Substitutions in a minibinder designed against the acetylase RimI

Target sequence, ribosomal protein S18 acetylase RimI from Actinomycetes: MKIRRITDLDDVVAAGHLFDSTPLAEATQRFLDDERHHLLIAYVDDQPVGMVTGVEMTHPDKGTEMFVYELGVEEPFQKRGIAKALVSALGALGHSRGCHGMWTATGEDNAAAVATYSSVGAATEKGQVVFGWRWE

Starting sequence of the 73-residue minibinder: SEEAAEKVIEALEEFAKELEAGEYNEDALFDVINAAIELEEDEDDDDDDDERAELLEQVTEILYSMMDEVRAQ

Predicted starting complex, target first:
Amino acid sequence: MKIRRITDLDDVVAAGHLFDSTPLAEATQRFLDDERHHLLIAYVDDQPVGMVTGVEMTHPDKGTEMFVYELGVEEPFQKRGIAKALVSALGALGHSRGCHGMWTATGEDNAAAVATYSSVGAATEKGQVVFGWRWE
Amino acid sequence: SEEAAEKVIEALEEFAKELEAGEYNEDALFDVINAAIELEEDEDDDDDDDERAELLEQVTEILYSMMDEVRAQ
């Protein structure tokens, strides 16, 4: 297995099956044009089998931290440490770019995600509420 | 294998050299990561998965220590 940071649209398209939904062309280009957005893809025998996305979030009084937004591994390749490797690689990238930490949020009932993040040493914080607004 | 382990050591040494020179290179970082993954896979032929699963984590902790030490100056 090899992990690469993706900067080319063609590589995103070739890995489109890894995303929850088909990548949108304009959003993908904006993502790739912003150096604070990161896509890592895991390859086995030159085939894209897993992905993680993160974004550097900077606040004037808190500095910069990496937020893990999406993590996915194709079902035949699950339980082989690929998700753990992707998260570890993103953490190393974030640290190298000056992030003082990394965080994510997932549902308590998402046992696979909870197990993955715990396996890479994440501390768990409970009692958080997630608020959302939808426009259209 | 010893070849895979030597590859990790060489990648770490190259990353440390670039870090001390102030020439951070993303490619050098991923060379370390991918060398550690290759070593982890090379040792997966054994039944002791728990220790192999920690190789990449150990290498990333070394990376963190290197980066923290340089930035603390």

The site on RimI comprised a helical face running from Lys84 to Arg97, nearby Val120 and Gly98, and an adjoining patch formed by Met1 and the strand residues Lys2, Ile3, Arg5 and Leu40. Helix 2 of the starting binder lay across both the strands and the helix, while its helix 3 followed the target helix from Lys84 to Ser96. Every structure and outcome here was computed, and none rests on a binding measurement. Each round made substitutions in the best design so far, called the parent, and was compared with it.

Round 1. With methionine in place of Leu29 and glutamine in place of Phe30, both in binder helix 2, the mutant looked like a large step backward in predicted binding. In the parent, Leu29 rested against the target's Ala92 and Leu93, and Phe30 lay among its Ile3, Arg5, Leu40 and Leu93. The mutant could not be placed reliably on RimI. A polar amide is a poor match for such a hydrophobic patch, and methionine lacks leucine's branched shape, but the two effects could not be separated. The starting design remained the parent.

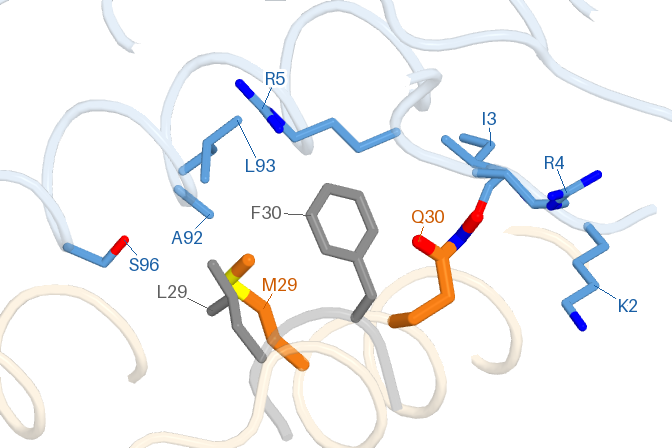
Glutamine in place of Phe30 and methionine in place of Leu29 near the target's Ile3, Arg5, Ala92 and Leu93, with old side chains in gray, new ones in orange and target residues in blue. Only one of the repeated predictions is pictured each time, with dashes for its possible hydrogen bonds; a bond that most other predictions lack is treated as absent in the text.

Round 2. The variant with glutamine in place of Asn34, in helix 2, was predicted to bind the target less well. Asn34 had touched the target's Lys2 and hydrogen-bonded to the backbone of its Ile3. Glutamine kept both interactions and also reached the backbone of Met1. However, binder Phe30 lost contact with Ile3 and Arg5, and binder Glu41 no longer lay against Met1, although binder Glu26 and Ile33 gained contacts on the target helix. The extra methylene may have eased helix 2 away from the strand, costing more than the added hydrogen bond returned. The substitution was dropped.

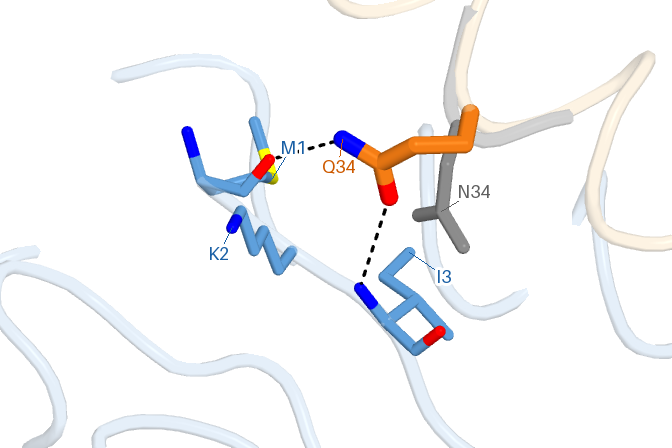
Glutamine in place of Asn34, beside the target's Met1, Lys2 and Ile3.

Round 3. Methionine in place of Glu26 and arginine in place of Leu29 in helix 2 were combined with lysine in place of Glu57 and leucine in place of Arg71 in helix 3. Predicted affinity fell sharply, and no dependable complex emerged. The two glutamates had formed salt bridges with the target's Arg5 and Lys84, respectively, and Arg71 had hydrogen-bonded to the backbone of its His95 and Ser96. The new residues could not reproduce those bonds, and Arg29 brought a charge to a hydrophobic contact. Any of these changes could have contributed, and none was kept.

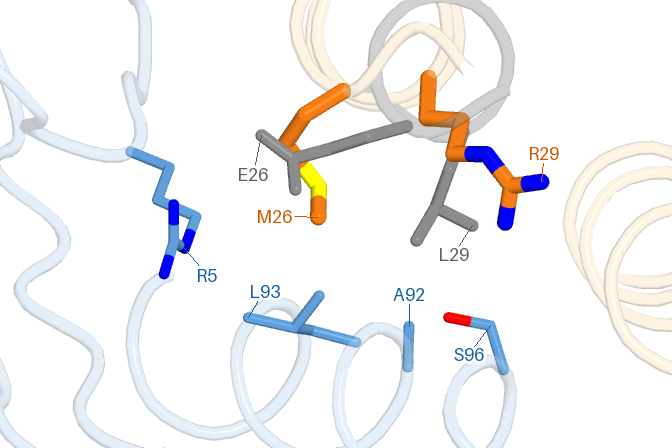
Arginine in place of Leu29 and methionine in place of Glu26, near the target's Arg5, Ala92 and Leu93.

Round 4. The mutant with valine in place of Phe30 and leucine in place of Met67 looked like a major setback in the prediction. Val30 only grazed the target's Ile3 and Arg5 and did not reach Leu40 or Leu93. Leu67, in helix 3, sat against the target's His95 and Ser96 as methionine had. Binder Glu26 gained contacts, including a salt bridge to the target's Arg97, without rescuing the design. The pattern suggested an underfilled hydrophobic patch, although valine was not tested alone. The parent was retained.

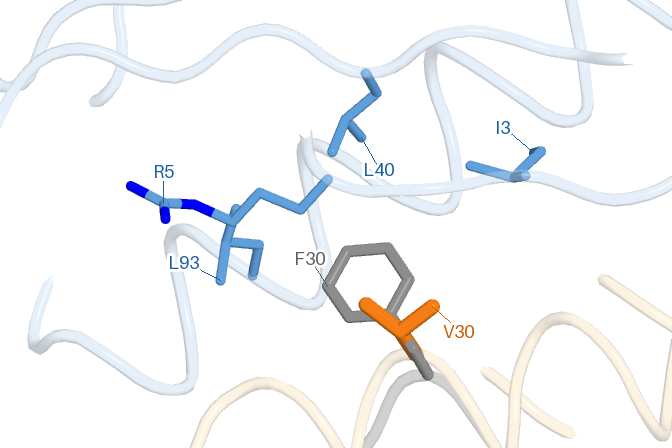
Valine in place of Phe30, with the target's Ile3, Arg5, Leu40 and Leu93.

Round 5. The variant with serine in place of Glu57 and glutamine in place of Arg71 was predicted to bind about as well as the parent. The salt bridge to the target's Lys84 and the hydrogen bonds to the backbone of its His95 and Ser96 both gave way to glancing contacts. These polar interactions lay toward opposite ends of helix 3, where competition from water may have limited their worth. Neither substitution was adopted.

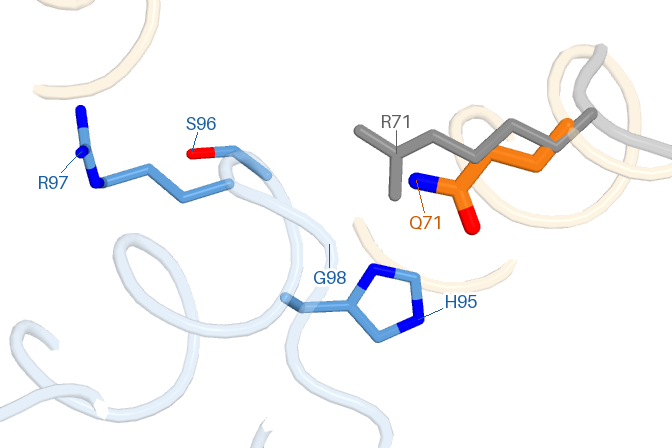
Glutamine in place of Arg71, near the target's His95, Ser96, Arg97 and Gly98.

Round 6. With tyrosine in place of both Glu41 and Asp68, predicted affinity dropped steeply. Glu41, in helix 2, had lain against the target's Met1 and hydrogen-bonded to its backbone, while Asp68, in helix 3, had hydrogen-bonded to the target's His95. The variant had no well-defined position on RimI. Bulky rings may have fitted poorly where carboxylates had accepted hydrogen bonds, and both were discarded.

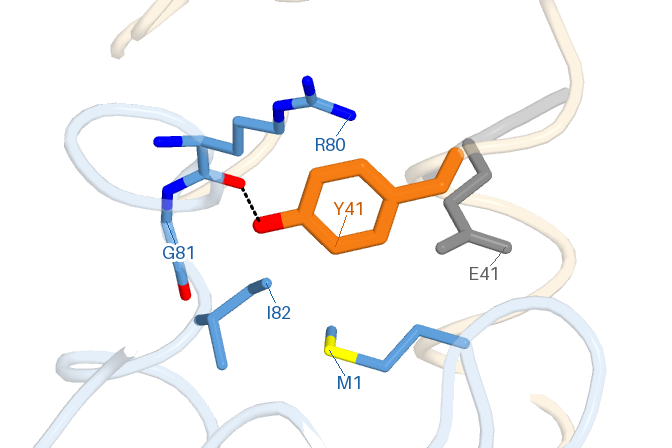
Tyrosine in place of Glu41, near the target's Met1, Arg80, Gly81 and Ile82.

Round 7. This mutant carried valine in place of Tyr24, serine in place of Leu29, alanine in place of Glu41 and asparagine in place of Asp68. It looked like a long step backward computationally, and its binding mode was unresolved. Tyr24, in a binder loop, had touched and hydrogen-bonded to the target's Ser96. Valine and alanine could make no side-chain hydrogen bonds, and serine offered little to cover the target's Ala92 and Leu93. With several contacts altered together, the cause could not be assigned, and the parent stood.

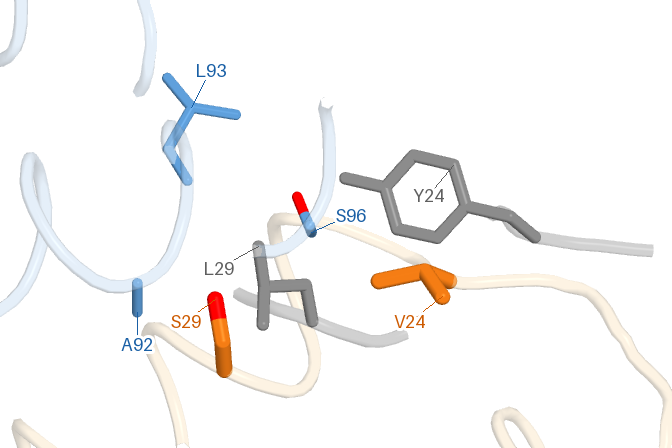
Valine in place of Tyr24 and serine in place of Leu29, near the target's Ala92, Leu93 and Ser96.

Round 8. The variant with methionine in place of Tyr64, in helix 3, was predicted to bind the target better. Methionine preserved the contacts with the target's Gly91, Ala92 and His95 but gave up tyrosine's hydrogen bond to the Ala92 backbone. Elsewhere, binder Arg52, Ala53 and Thr60 came to rest against the target's Arg80, Ala85 and Ala92, respectively. Glycine and alanine present a shallow surface, and a slimmer, flexible side chain probably let helix 3 settle closer to it. This variant became the parent.

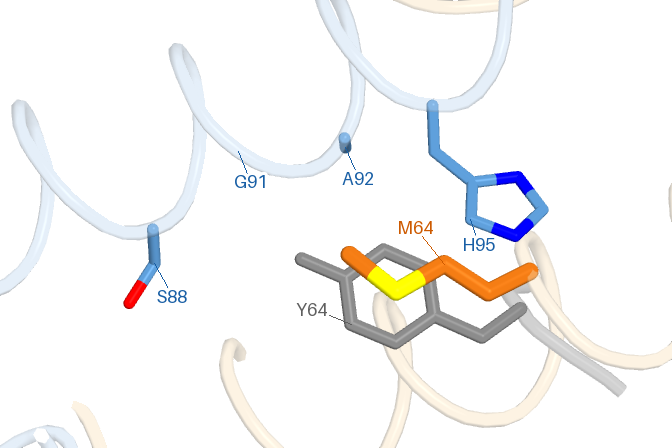
Methionine in place of Tyr64, with the target's Ser88, Gly91, Ala92 and His95.

Round 9. Lysine was put in place of Asn34, Glu51 and Arg71, together with isoleucine in place of Leu56. Predicted affinity went down markedly, and the model gave no trustworthy arrangement of the chains. In the parent, Asn34 had bonded to the target's Ile3 backbone, Glu51 had brushed its Lys84, Leu56 had covered its Ala85 and Ser88, and Arg71 had bonded to its His95 and Ser96. New positive charges near the target's Lys2 and Lys84 may have been repulsive, and β-branched isoleucine may have fitted differently. The set was rejected.

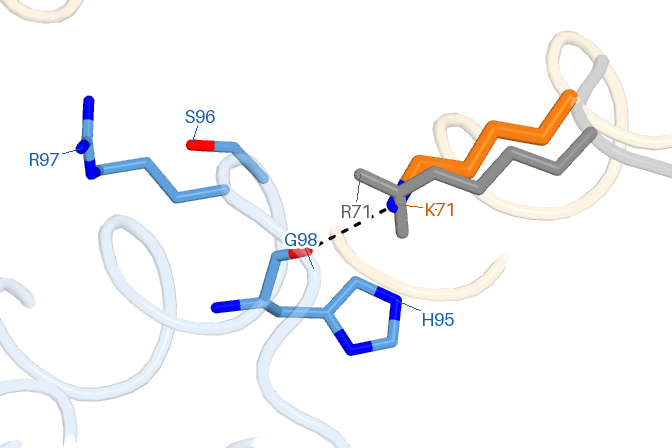
Lysine in place of Arg71, near the target's His95, Ser96, Arg97 and Gly98.

Round 10. With isoleucine in place of Thr60 and glutamate in place of Met67, both in helix 3, the mutant looked like an improvement in predicted binding. Ile60 extended threonine's contact with the target's Ala92 to Ser88. Glu67 still lay along the target's His95 and Ser96 and now hydrogen-bonded to both. Binder Arg52 and Ala53 lost their close contacts. More nonpolar surface over small residues and a carboxylate beside hydrogen-bond donors were both plausible gains, though their shares were unknown. Both were carried into the new parent.

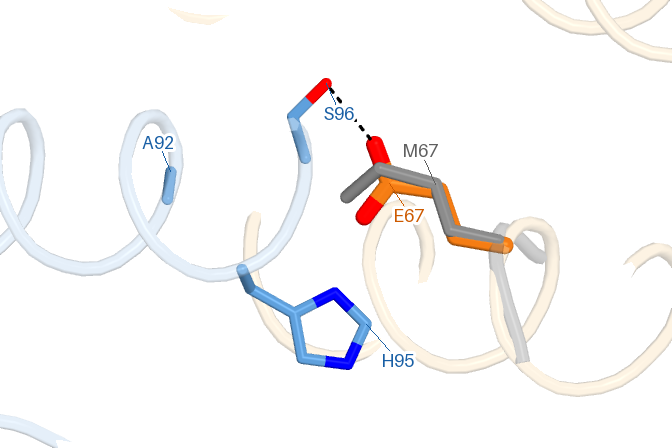
Glutamate in place of Met67, with the target's Ala92, His95 and Ser96.

Round 11. The variant with glutamine in place of Ile9, in helix 1, and glutamate in place of Asp49, in helix 3, was expected to bind about as well as the parent. Neither original residue had a persistent contact with RimI. Gln9 made none either, and Glu49 merely skimmed the target's Lys79, consistent with changes outside the main interface. The parent was unchanged.

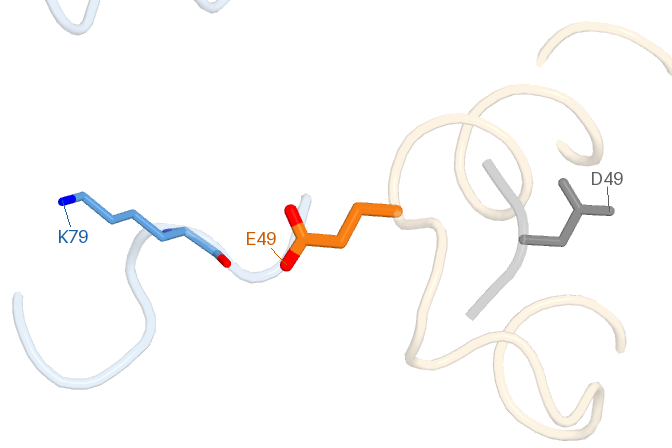
Glutamate in place of Asp49 near the target's Lys79, with the old binder laid onto the new pose.

Round 12. With arginine in place of Met64 and leucine in place of Arg71, predicted affinity went down. Arg64 touched the target's His95, as Met64 did in this parent, whereas Leu71 lost the backbone hydrogen bonds and had no lasting contact. Since those bonds had been given up at little apparent cost in round 5, a bulky, charged group at position 64 may have been part of the problem, but neither substitution was isolated. Both were dropped.

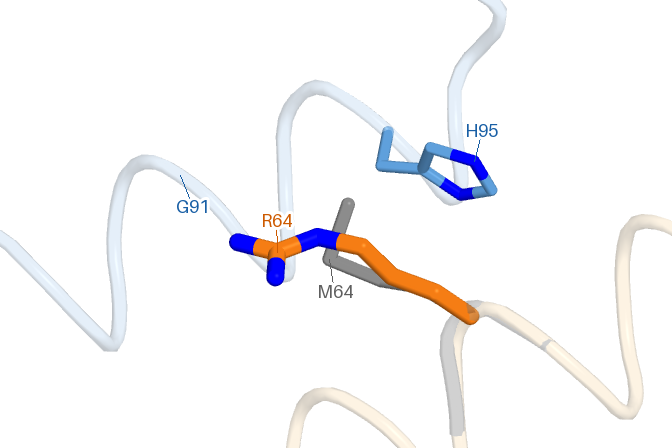
Arginine in place of Met64, beside the target's Gly91 and His95.

Round 13. This mutant combined alanine in place of Leu29, methionine in place of Ile37, asparagine in place of Ala53 and arginine in place of Leu56. It looked like a severe regression in the prediction and could not be docked with confidence. Leu29, Ile37 and Leu56 had supplied hydrophobic contacts to the target's Ala92 and Leu93, Met1 and Ile3, and Ala85, respectively, while Ala53 had been at the fringe near its Lys84. Shrinking, reshaping and charging those contacts at once probably disrupted the fit of both helices. None was retained.

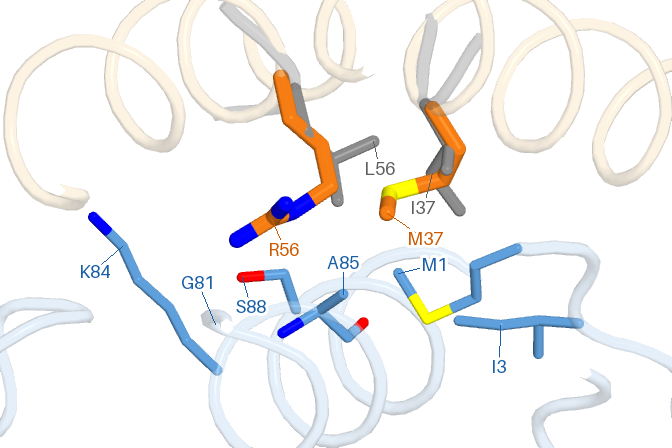
Methionine in place of Ile37 and arginine in place of Leu56 near the target's Met1, Ile3, Lys84 and Ala85, with the variant laid onto the earlier design's pose.

Round 14. The variant with glutamate in place of Asp49 and valine in place of Ala53 was predicted to bind much like the parent. Position 49 stayed clear of RimI. Val53 leaned on the target's Lys84, which alanine had hardly reached, but contact with a flexible lysine at the rim apparently added little. The parent was kept.

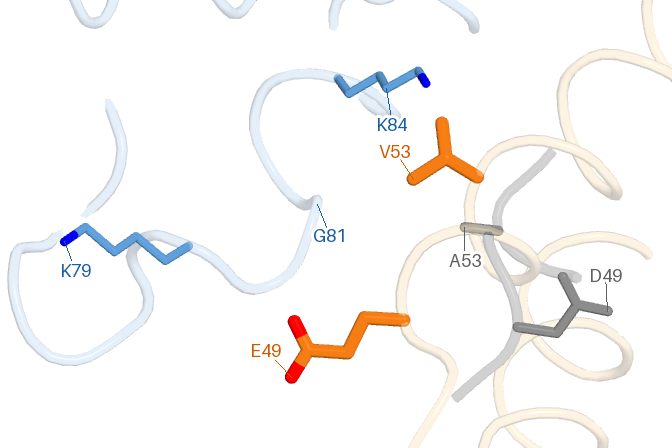
Valine in place of Ala53 and glutamate in place of Asp49, near the target's Lys79, Gly81 and Lys84.

Round 15. With glutamine in place of Glu57, predicted affinity stayed about the same. In this parent, Glu57 touched the target's Lys84 and hydrogen-bonded to its Ser88. Glutamine made only faint contact with those residues and Val120. Together with round 5, this suggested that the charge at position 57 contributed little. The substitution was not carried forward.

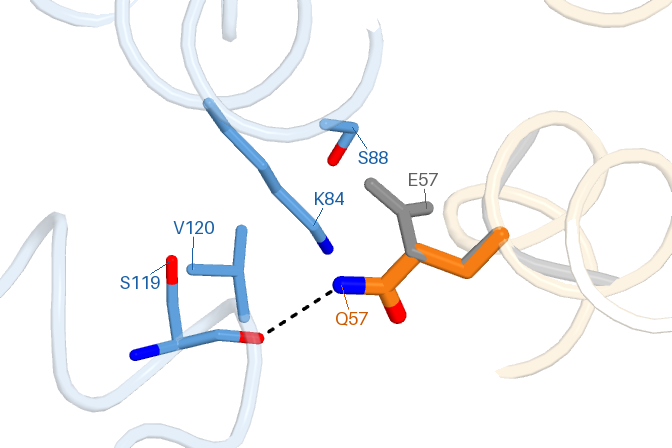
Glutamine in place of Glu57, with the target's Lys84, Ser88, Ser119 and Val120.

Round 16. Phenylalanine in place of Leu29 and serine in place of Asn34 were combined with lysine in place of Leu56 and glutamine in place of Arg71. The mutant looked far weaker by prediction, with no credible bound structure. A ring may have crowded the target's Ala92 and Leu93, serine may have fallen short of its Ile3 backbone, and lysine brought a charge toward its Ala85. Gln71 had been tolerated in round 5, making it a less likely cause. The parent remained.

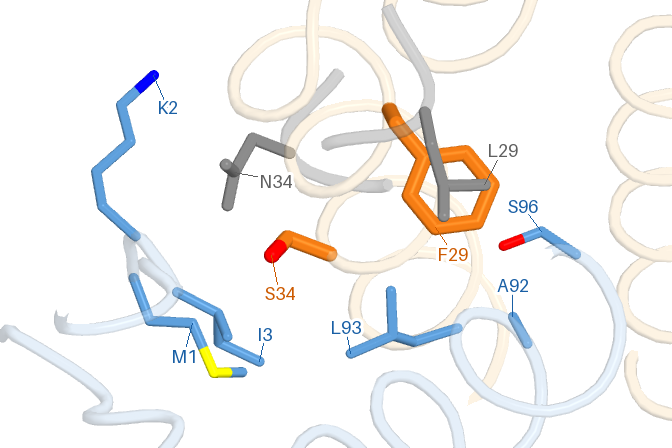
Phenylalanine in place of Leu29 and serine in place of Asn34, near the target's Lys2, Ile3, Ala92 and Leu93.

Round 17. This variant had aspartate in place of Tyr24 and glutamate in place of Asp46, both in loops, with glutamate in place of Asp49 and methionine in place of Leu63 in helix 3. It was predicted to bind the target better. The contacts did not explain this: Tyr24's contact with the target's Ser96 disappeared, and none of the new residues touched RimI consistently. An effect on the binder's own fold, or a longer-range attraction between Asp24 and the target's Arg97, was possible but untested. All four substitutions passed into the new parent.

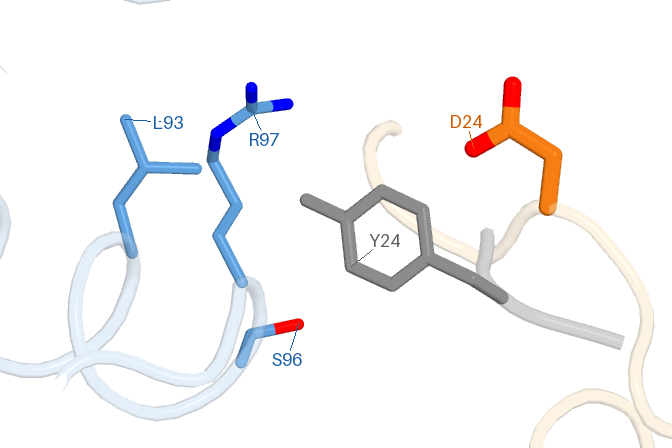
Aspartate in place of Tyr24, near the target's Leu93, Ser96 and Arg97.

Round 18. With isoleucine in place of Asn34 and phenylalanine in place of Glu41, predicted affinity declined steeply, and the binder's placement became uncertain. The parent residues had hydrogen-bonded to the backbone of the target's Ile3 and Met1, respectively. Nonpolar replacements could not do so and might have covered those backbone groups without giving them partners. The pair was discarded.

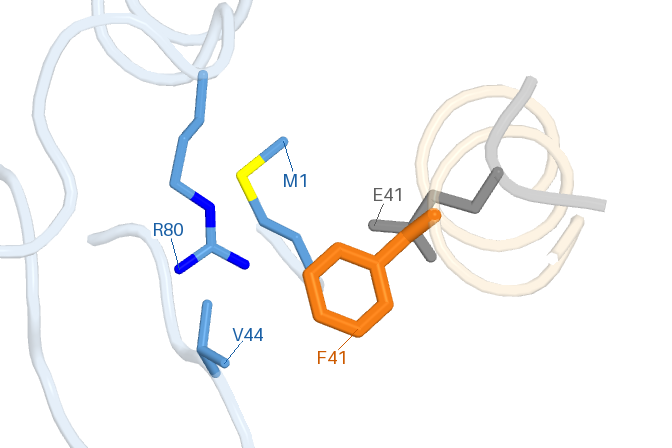
Phenylalanine in place of Glu41 near the target's Met1, Val44 and Arg80, with the variant laid onto the earlier design's pose.

Round 19. The mutant with valine in place of Ala53 and alanine in place of Glu54, both in helix 3, looked like a wash in predicted binding. Val53 widened alanine's contact with the target's Lys84 to include Gly81 and Ala85, while Ala54 lost a marginal contact with Lys84. Binder Glu51 also engaged the target's Lys79 and Lys84, and binder Glu26 its Leu93. As in round 14, added contact around this rim brought no evident benefit, and the parent was retained.

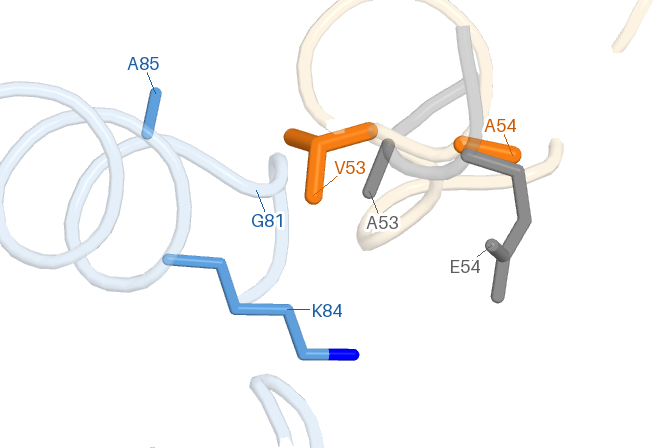
Valine in place of Ala53 and alanine in place of Glu54, near the target's Gly81, Lys84 and Ala85.

The best design overall came from round 17. It carried Asp24, Glu46, Glu49, Ile60, Met63, Met64 and Glu67, had a confidently modelled interface, and was predicted to bind far better than the starting design.

Final sequence: SEEAAEKVIEALEEFAKELEAGEDNEDALFDVINAAIELEEDEDDEDDEDERAELLEQVIEIMMSMEDEVRAQ

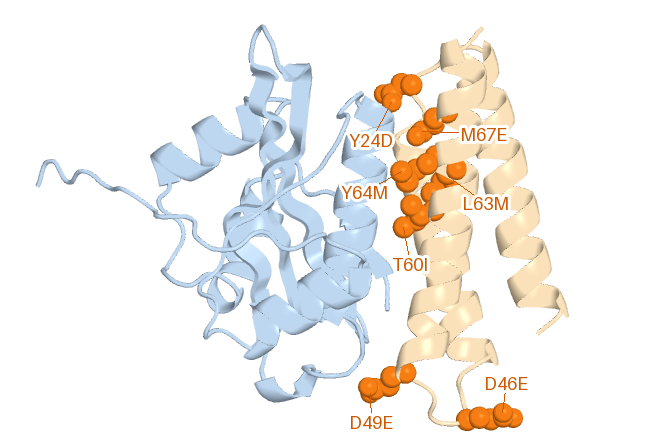
The whole final complex, with the target in pale blue, the binder in pale orange and side chains that differ from the start as orange spheres.

The predictions favored a binder that spanned RimI's strands and adjacent helix with closely fitted hydrophobic side chains. In helix 2, that meant Phe30 over the target's Ile3, Arg5, Leu40 and Leu93, Leu29 against its Ala92 and Leu93, Ile33 on its Ala89, and Ile37 on its Met1 and Ile3. Binder Asn34 and Glu41 supplied hydrogen bonds to the target's N-terminal backbone, where even the longer amide at position 34 was disfavored, and binder Glu26 paired with the target's Arg5.

In helix 3, the predictions favored aliphatic Leu56 and Ile60 along the target's Ala85, Ser88 and Ala92, flexible methionine over tyrosine at position 64, and the carboxylates of Glu67 and Asp68 beside the target's His95. Arg71 bonded to the target backbone there but appeared replaceable by glutamine, and binder positions 53 and 57 tolerated the changes that were confined to that helix. The computed results argued against shrinking Phe30, altering Leu29, putting positive charge at position 56, or exchanging the hydrogen-bonding residues at 34 and 41 for nonpolar ones, although each of these warnings rested on substitutions made in combination.